# Substitutions in an antibody Fv designed against Brassica BSK

The target is the serine/threonine-protein kinase BSK from Brassica.

Target sequence: MNLCRRKNKSTDSFEEWMEEVKDIQEVRKHGDQAFLEQDFETAIHCYSQFIDSRRTVYPSVYARRSLCYLFCNQPDRALYDGMIAQEVFPDWPTAFYLQSVALYIQIKYDHLILLIL

Starting Fv, numbered sequentially along each chain: VH: DVQLQESGPSLVKPSQTLSLTCSVTGDSIGRRIWSWIRKFPGNRLEYMGYVSLASYTNYNPSLKSRISITRDTSKNQYYLDLNSVTTEDTATYYCANLFASYWGQGTLVTVSA VL: DIVLTQSPATLSVTPGNSVSLSCRASQSVGRLLHWYQQKSHESPRLLIKYASQRVSGIPSRFRGRGRGTRFRLSINSVETEDFGMYFCQQFYEFPLTFGGGTKLEIK

In silico complex, binder last:
């Protein structure tokens, strides 16, 4: 089983499908462990695999990936994940805070560029 | 319930700026992200861009420097300006929320000499 | 940009029959895909969100399925009020894009 590697899988039986679901839960768990170890690039990879494989849209995973993107200096991607989390769960304060932090970083970056020019 | 209503001219001459207003009721525009979408003759839809918190904007690269989306929270309105229009900008223009889960009524804008 | 290809462009159906409309993405969009209906002289109306979740007030004869790159909208026992245009739309990444539409018309 590939904990952090996405595979296209043709499932021919219910038993194989159930093992695939279990494997995907392990991908989320591996992502959470990478997050705690501050390996944010690995965490992004695992969360992206989880998102691509799941039928349900989980705002908490988008929020976690958003935060990882912030730590990886990708505020544009962090902003978009925060926007998705907010769309799925409209009254969730965490989604607003992630968007606000991402926007702050982008505005500071744009301001710095103007100062250098 | 949130309601969106487009207003503005129905006819614009080539090379002029197309300016539209979206009036929002039922929510404060400062709390949400708002977008403009247009539908060309022939049923092609184009997402034009959005204005978000702190008036941050993101525009479809196909529109580049021609587009400006702004807002006025005191009037609970947001705006579209599209510069240097041509007849290919003839379309029905819609205001919508960020991911287009709800839409205004739409306003047809014709660009003609 | 992510290209959404809808097929068929036009689908003629006798009321009471069932149909399936296709939307295919040029790359995975996960489940971040909406389906819209647009009748003549009306704004688009959201039918299905997140590929499969029917919006409140939408009849149960509408069903969405799919993930990744392949999506379908099924309408069981088409009614006369269902004729019009149907669009898929992705919001996996900016810019958001729409499919070219399927016109559902009476046979």
């Amino acid at each position: 089983m590939n904990l952090c590697r996405r595979k296209n899988k043709s499932t021919d039986s219910f038993e194989e499908w159930m093992e695939e679901v279990k494997d995907i839960q392990e991908v989320r768990k591996h992502g959470d462990q990478a997050f705690l170890e501050q390996d944010f690039e690995t965490a992004i990879h695992c969360y992206s695999q989880f998102i691509d494989s799941r039928r349900t849209v989980y705002p908490s995973v988008y929020a976690r990936r958003s935060l990882c993107y912030l730590f990886c200096n990708q505020p544009d991607r962090a902003l978009y994940d925060g926007m998705i989390a907010q769309e799925v769960f409209p009254d969730w304060p965490t989604a607003f805070y992630l968007q606000s932090v991402a926007l702050y970083i982008q505005i500071k970056y744009d301001h710095l560029i103007l100062l250098i020019l | 319930d949130v309601q969106l209503q487009e207003s503005g001219p129905s006819l614009v001459k080539p090379s002029q700026t197309l300016s539209l207003t979206c009036s929002v009721t039922g929510d404060s525009i400062g709390r949400r992200i708002w977008s403009w979408i247009r539908k060309f003759p022939g049923n092609r839809l184009e997402y034009m861009g959005y204005v978000s918190l702190a008036s941050y904007t993101n525009y479809n690269p196909s529109l580049k420097s021609r587009i400006s989306i702004t807002r006025d929270t005191s009037k609970n309105q947001y705006y579209l300006d599209l510069n240097s229009v041509t007849t290919e900008d003839t379309a029905t223009y819609y205001c919508a929320n960020l991911f287009a889960s709800y839409w205004g009524q739409g306003t047809l804008v014709t660009v003609s000499a | 940009d992510i290209v959404l290809t809808q097929s068929p462009a036009t689908l003629s159906v006798t009321p009471g029959n069932s149909v399936s409309l296709s939307c295919r993405a040029s790359q995975s969009v996960g489940r971040l895909l909406h389906w819209y209906q647009q009748k003549s002289h009306e704004s688009p109306r959201l039918l299905i969100k997140y590929a499969s979740q029917r919006v409140s007030g939408i009849p149960s004869r509408f069903r969405g399925r799919g993930r990744g790159t392949r999506f379908r909208l099924s309408i069981n026992s088409v009614e006369t009020e269902d004729f019009g245009m149907y669009f898929c739309q992705q919001f996996y990444e900016f810019p958001l894009t729409f499919g070219g539409g399927t016109k559902l018309e009476i046979k």

All structures and binding effects described here are computed predictions, and none has been measured.

## Step 1: VH F99K

Predicted affinity with VH F99K declines steeply from that of the starting design, which remains the template (the best design so far). VH Phe99, in CDR-H3, lies against target Tyr80, Met83, Ile84 and Glu87, whereas the lysine variant cannot be placed reliably. Although lysine could in principle pair with the glutamate, it is probably a poor replacement for a ring on this largely nonpolar helical surface.

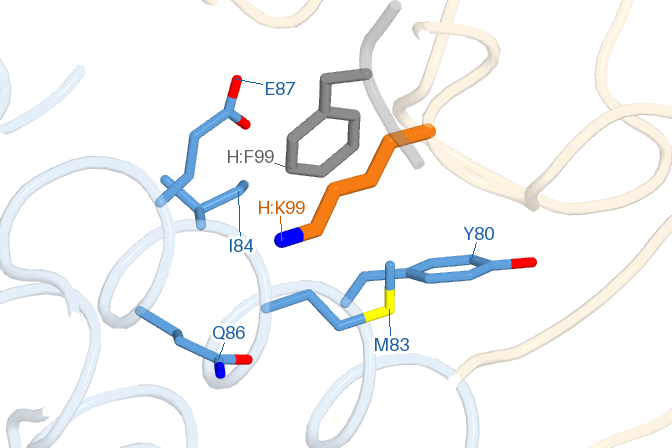
VH F99K, with the old side chain in gray, the new one in orange, and target Tyr80, Met83, Ile84, Gln86 and Glu87 in blue. Only one of the repeated predictions is pictured each time, with dashes for its possible hydrogen bonds; only those that persist from model to model count as bonds in the text.

## Step 2: VL L96S

For this binder, VL L96S is predicted to be binding-neutral. VL Leu96, in CDR-L3, only grazes target Tyr80, and serine makes no lasting contact, so there appears to be little to lose. The template keeps leucine.

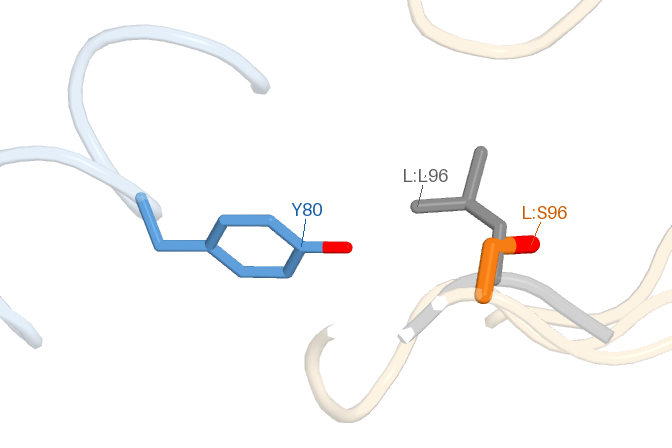
VL L96S, shown with target Tyr80.

## Step 3: VH F99L

If VH F99L were made, binding would probably be severely compromised. The ring's contacts with target Tyr80, Met83, Ile84 and Glu87 give way to an uncertain binding mode. Leucine is nonpolar but smaller and branched, which suggests that this site needs a broad, flat side chain as well as hydrophobicity. The template is unchanged.

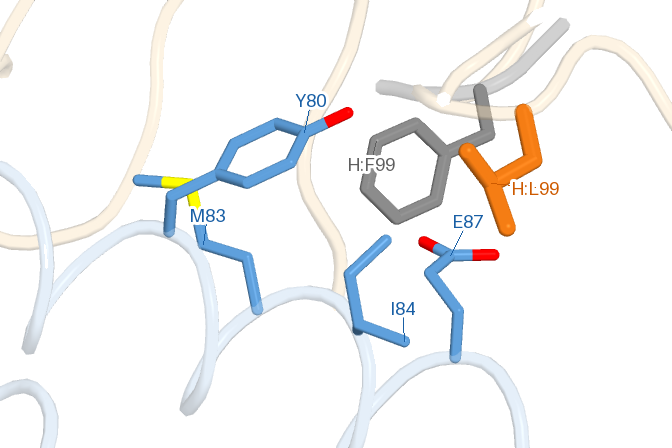
VH F99L, shown with target Tyr80, Met83, Ile84 and Glu87.

## Step 4: VH Y50R

Given VH Y50R, predicted binding drops sharply. VH Tyr50, in CDR-H2, rests on target Met83, a commonly favorable pairing of an aromatic ring with methionine. Arginine yields no dependable model of the complex, perhaps because its charge is hard to accommodate beside that nonpolar side chain. Tyrosine stays.

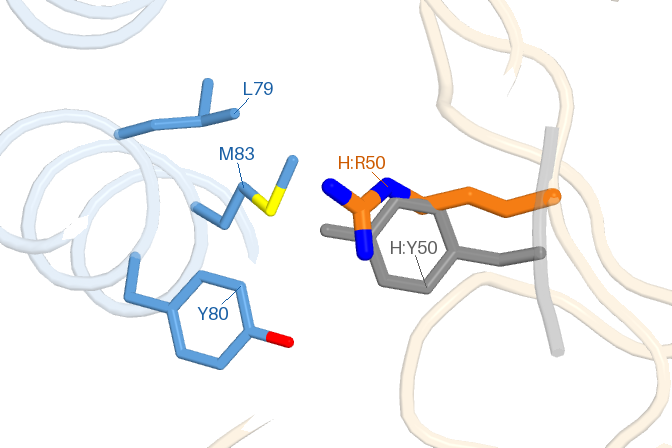
VH Y50R, shown with target Leu79, Tyr80 and Met83.

## Step 5: VL F94P

The expected effect of VL F94P on affinity is beneficial. VL Phe94, in CDR-L3, only brushes target Tyr80, whereas proline packs against it. Proline often sits well on aromatic rings and also restricts the backbone, and either property may help. Elsewhere, VH Phe99 loses contact with target Met83, and VL Leu32 with target Ile84. The variant becomes the template.

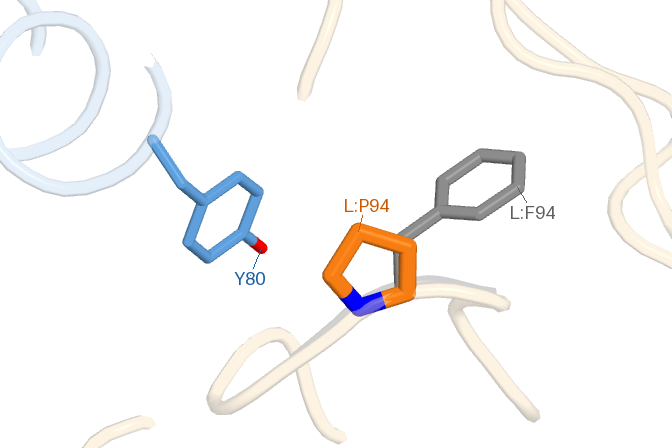
VL F94P, shown with target Tyr80.

## Step 6: VL L32F

In the VL L32F variant, the modelled interaction is weakened. VL Leu32, in CDR-L1, contacts target Tyr62, and phenylalanine additionally reaches target Ile51 and Ile84. VL Gln53 gains a hydrogen bond to the backbone of target Arg55, while VL Tyr50 parts from target Val88. The added contacts do not explain the decline, although the bulkier ring may disturb neighboring packing. Leucine is retained.

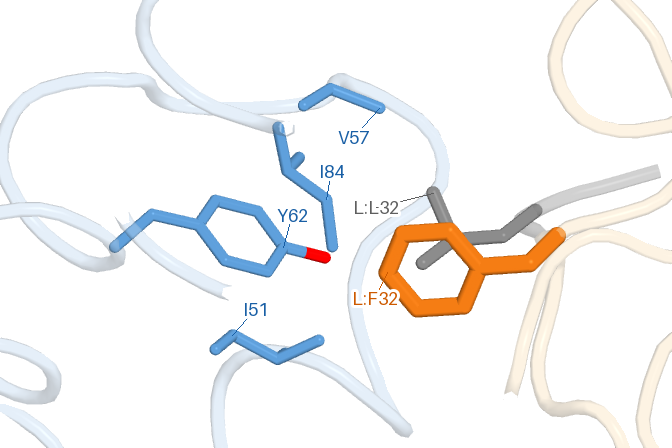
VL L32F, shown with target Ile51, Val57, Tyr62 and Ile84.

## Step 7: VH L53I/VL F91G

Predicted affinity with VH L53I/VL F91G improves over the template. In CDR-H2, VH Leu53 contacts target Gln99, while isoleucine also engages target Phe96 and Leu103. In CDR-L3, VL residue 91 hydrogen-bonds to target Tyr80 through its backbone, so the bond survives removal of the ring.

Elsewhere, VH Ile33 now meets target Gln86, VH Tyr56 meets target Met83, and VH Asn97 hydrogen-bonds to target Glu87. Better nonpolar packing and the room freed by glycine may both contribute, but their effects cannot be separated. Both substitutions enter the template.

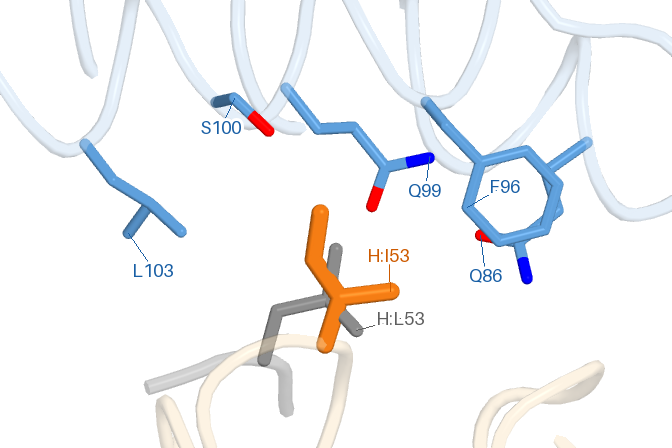
VH L53I, shown with target Gln86, Phe96, Gln99, Ser100 and Leu103.

## Step 8: VH I53L/VL L96S

VH I53L/VL L96S is predicted to hinder binding greatly. The restored VH Leu53 keeps target Phe96 and Gln99 but loses Leu103, and VL Ser96 gives up a marginal contact with target Tyr80. VH Ile33 separates from target Gln86, and VH Tyr56 trades target Met83 for Gln106.

The neutral result for VL L96S in step 2 points toward the VH reversion as the cause. However, CDR-L3 has since changed at positions 91 and 94, so serine may no longer be harmless. Neither substitution is kept.

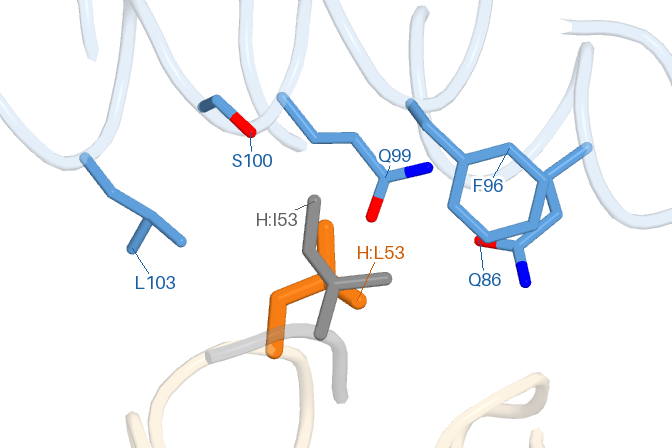
VH I53L, shown with target Gln86, Phe96, Gln99, Ser100 and Leu103.

## Step 9: VH F99L

If VH F99L were made in the current template, binding would probably be badly impaired. VH Phe99 now packs only against target Glu87, yet leucine again leaves the complex without a well-defined arrangement. The ring seems to matter more than its remaining contact implies, and it stays.

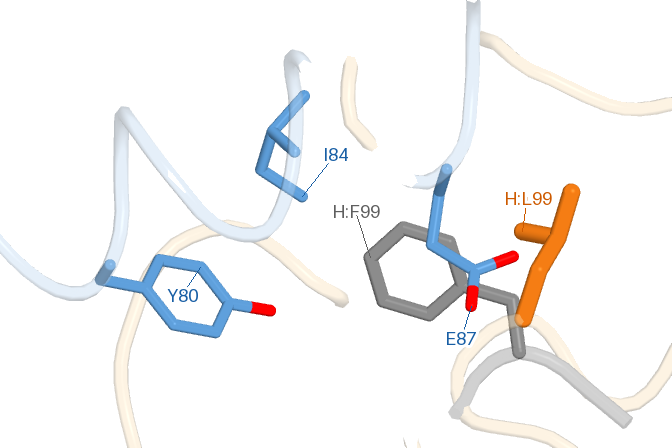
VH F99L, shown with target Tyr80, Ile84 and Glu87.

## Step 10: VH Y50G

Given VH Y50G, computed binding drops. Glycine has no side chain to replace the tyrosine's contact with target Met83, and VH Tyr56 also loses that methionine. A new contact between VH Ile53 and target Ser100 apparently does not compensate for the lost aromatic packing. The template keeps tyrosine.

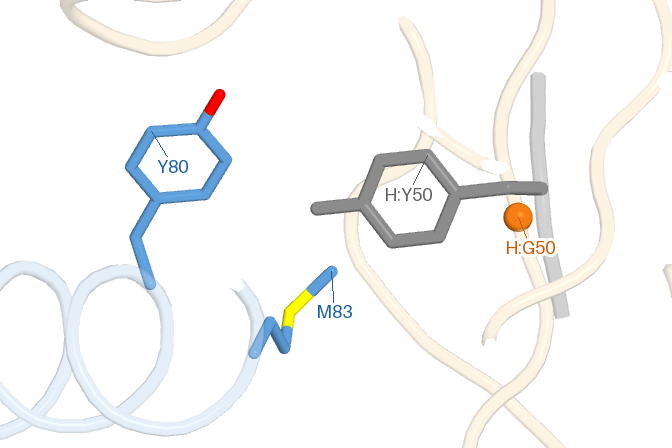
VH Y50G, shown with target Tyr80 and Met83.

## Step 11: VL Q53T

No appreciable effect on affinity is expected from VL Q53T. VL Gln53, in CDR-L2, hydrogen-bonds to the backbone of target Arg55, a loop residue that the shorter threonine scarcely reaches. The bond seems to add little, possibly because water can replace it. Glutamine is retained.

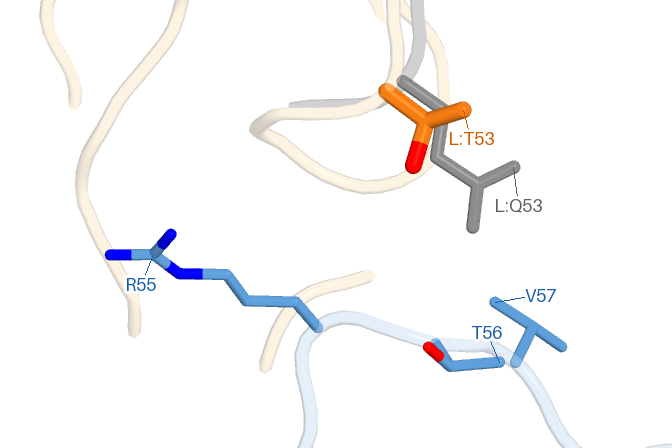
VL Q53T, shown with target Arg55, Thr56 and Val57.

## Step 12: VL P94I

In the VL P94I variant, the predicted interaction is weakened. Proline's packing against target Tyr80 is reduced to a glancing contact, like that of the original phenylalanine. All three residues are nonpolar, so the preference probably reflects proline's compact ring or its effect on loop shape. Proline stays.

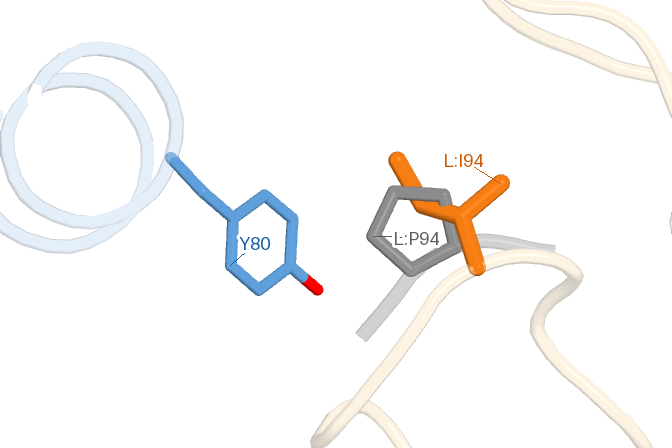
VL P94I, shown with target Tyr80.

## Step 13: VL E93S

Predicted affinity with VL E93S shows no real departure from the template. Glutamate and serine both merely skim target Tyr80, suggesting that charge at this CDR-L3 position matters little. The substitution is not carried forward.

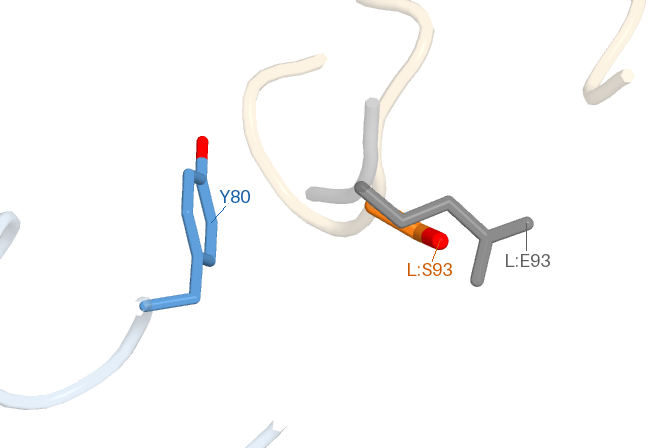
VL E93S, shown with target Tyr80.

## Step 14: VL L96R

For this binder, VL L96R is expected to hinder binding severely. Leucine makes only a faint contact with target Tyr80, but with arginine the Fv finds no reliable position on the target. Since serine is tolerated in step 2, the likely problem is arginine's length and charge rather than the lost contact. The template is unchanged.

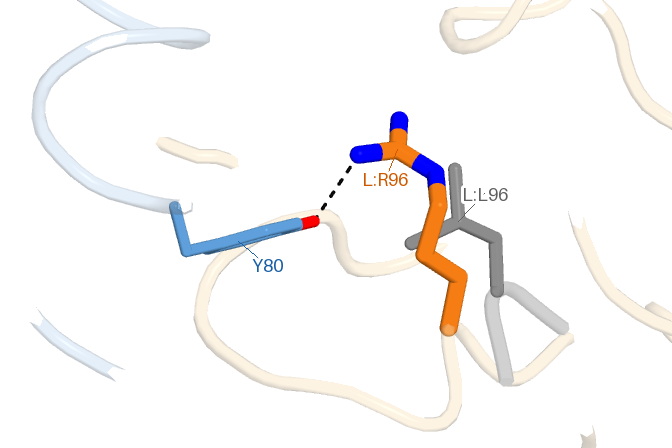
VL L96R, shown with target Tyr80.

## Step 15: VH F99W

If VH F99W were made, binding would probably be improved. Where phenylalanine packs only against target Glu87, tryptophan covers both Ile84 and Glu87. It also hydrogen-bonds to target Tyr80 and, through its backbone, to target Glu87. The indole plausibly supplies the aromatic face that lysine and leucine lack, while adding area and a hydrogen-bond donor. VL Gln53 loses its bond to the backbone of target Arg55, which step 11 suggests is dispensable. The substitution is adopted.

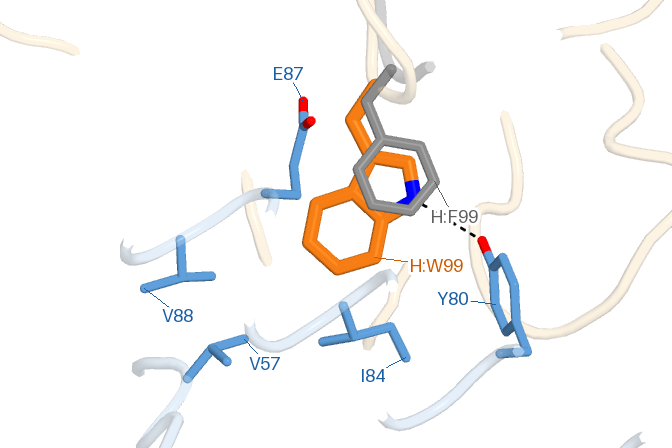
VH F99W, shown with target Val57, Tyr80, Ile84, Glu87 and Val88.

## The combined design: VH L53I/F99W with VL F91G/F94P

The step 15 variant is the best overall, with a confidently modelled interface and far better predicted binding than the starting design.

Final Fv: VH: DVQLQESGPSLVKPSQTLSLTCSVTGDSIGRRIWSWIRKFPGNRLEYMGYVSIASYTNYNPSLKSRISITRDTSKNQYYLDLNSVTTEDTATYYCANLWASYWGQGTLVTVSA VL: DIVLTQSPATLSVTPGNSVSLSCRASQSVGRLLHWYQQKSHESPRLLIKYASQRVSGIPSRFRGRGRGTRFRLSINSVETEDFGMYFCQQGYEPPLTFGGGTKLEIK

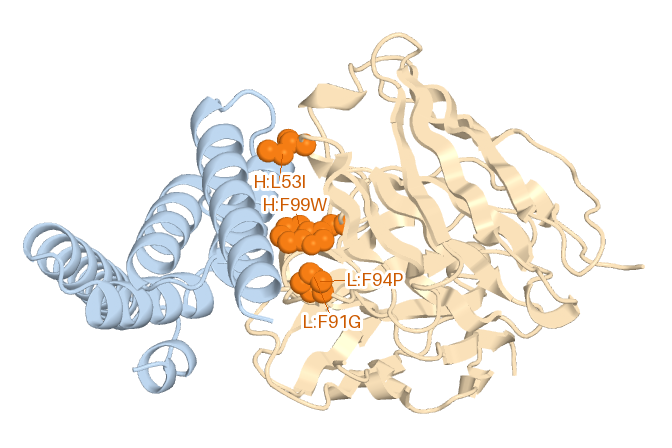
The final complex, with the target in pale blue, the Fv in pale orange, and the side chains that differ from the start as orange spheres.

The predictions favor a binder that covers the target helix from Tyr80 to Glu87 with rings and nonpolar side chains. VH position 99 calls for an aromatic residue, with tryptophan preferred to phenylalanine. VH Tyr50 is favored against target Met83, which VH Ile33 and Tyr56 also contact, and VL Pro94 is favored against target Tyr80. VH Ile53, lying on target Phe96, Gln99 and Leu103, is favored together with VL Gly91, whose bond to target Tyr80 needs only a backbone. Polar contacts complete the modelled interface, including VH Asn97 with target Glu87, a salt bridge from VH Arg31 to target Asp91, and VL hydrogen bonds to the target loop at Arg54 to Thr56.

VL positions 53 and 93 tolerate the small polar replacements tested. The predictions argue against lysine or leucine at VH 99, arginine or glycine at VH 50, phenylalanine at VL 32, larger nonpolar residues at VL 94, and arginine at VL 96. Overall, they favor close fit over added bulk, with new positive charge kept away from target Tyr80 and Met83.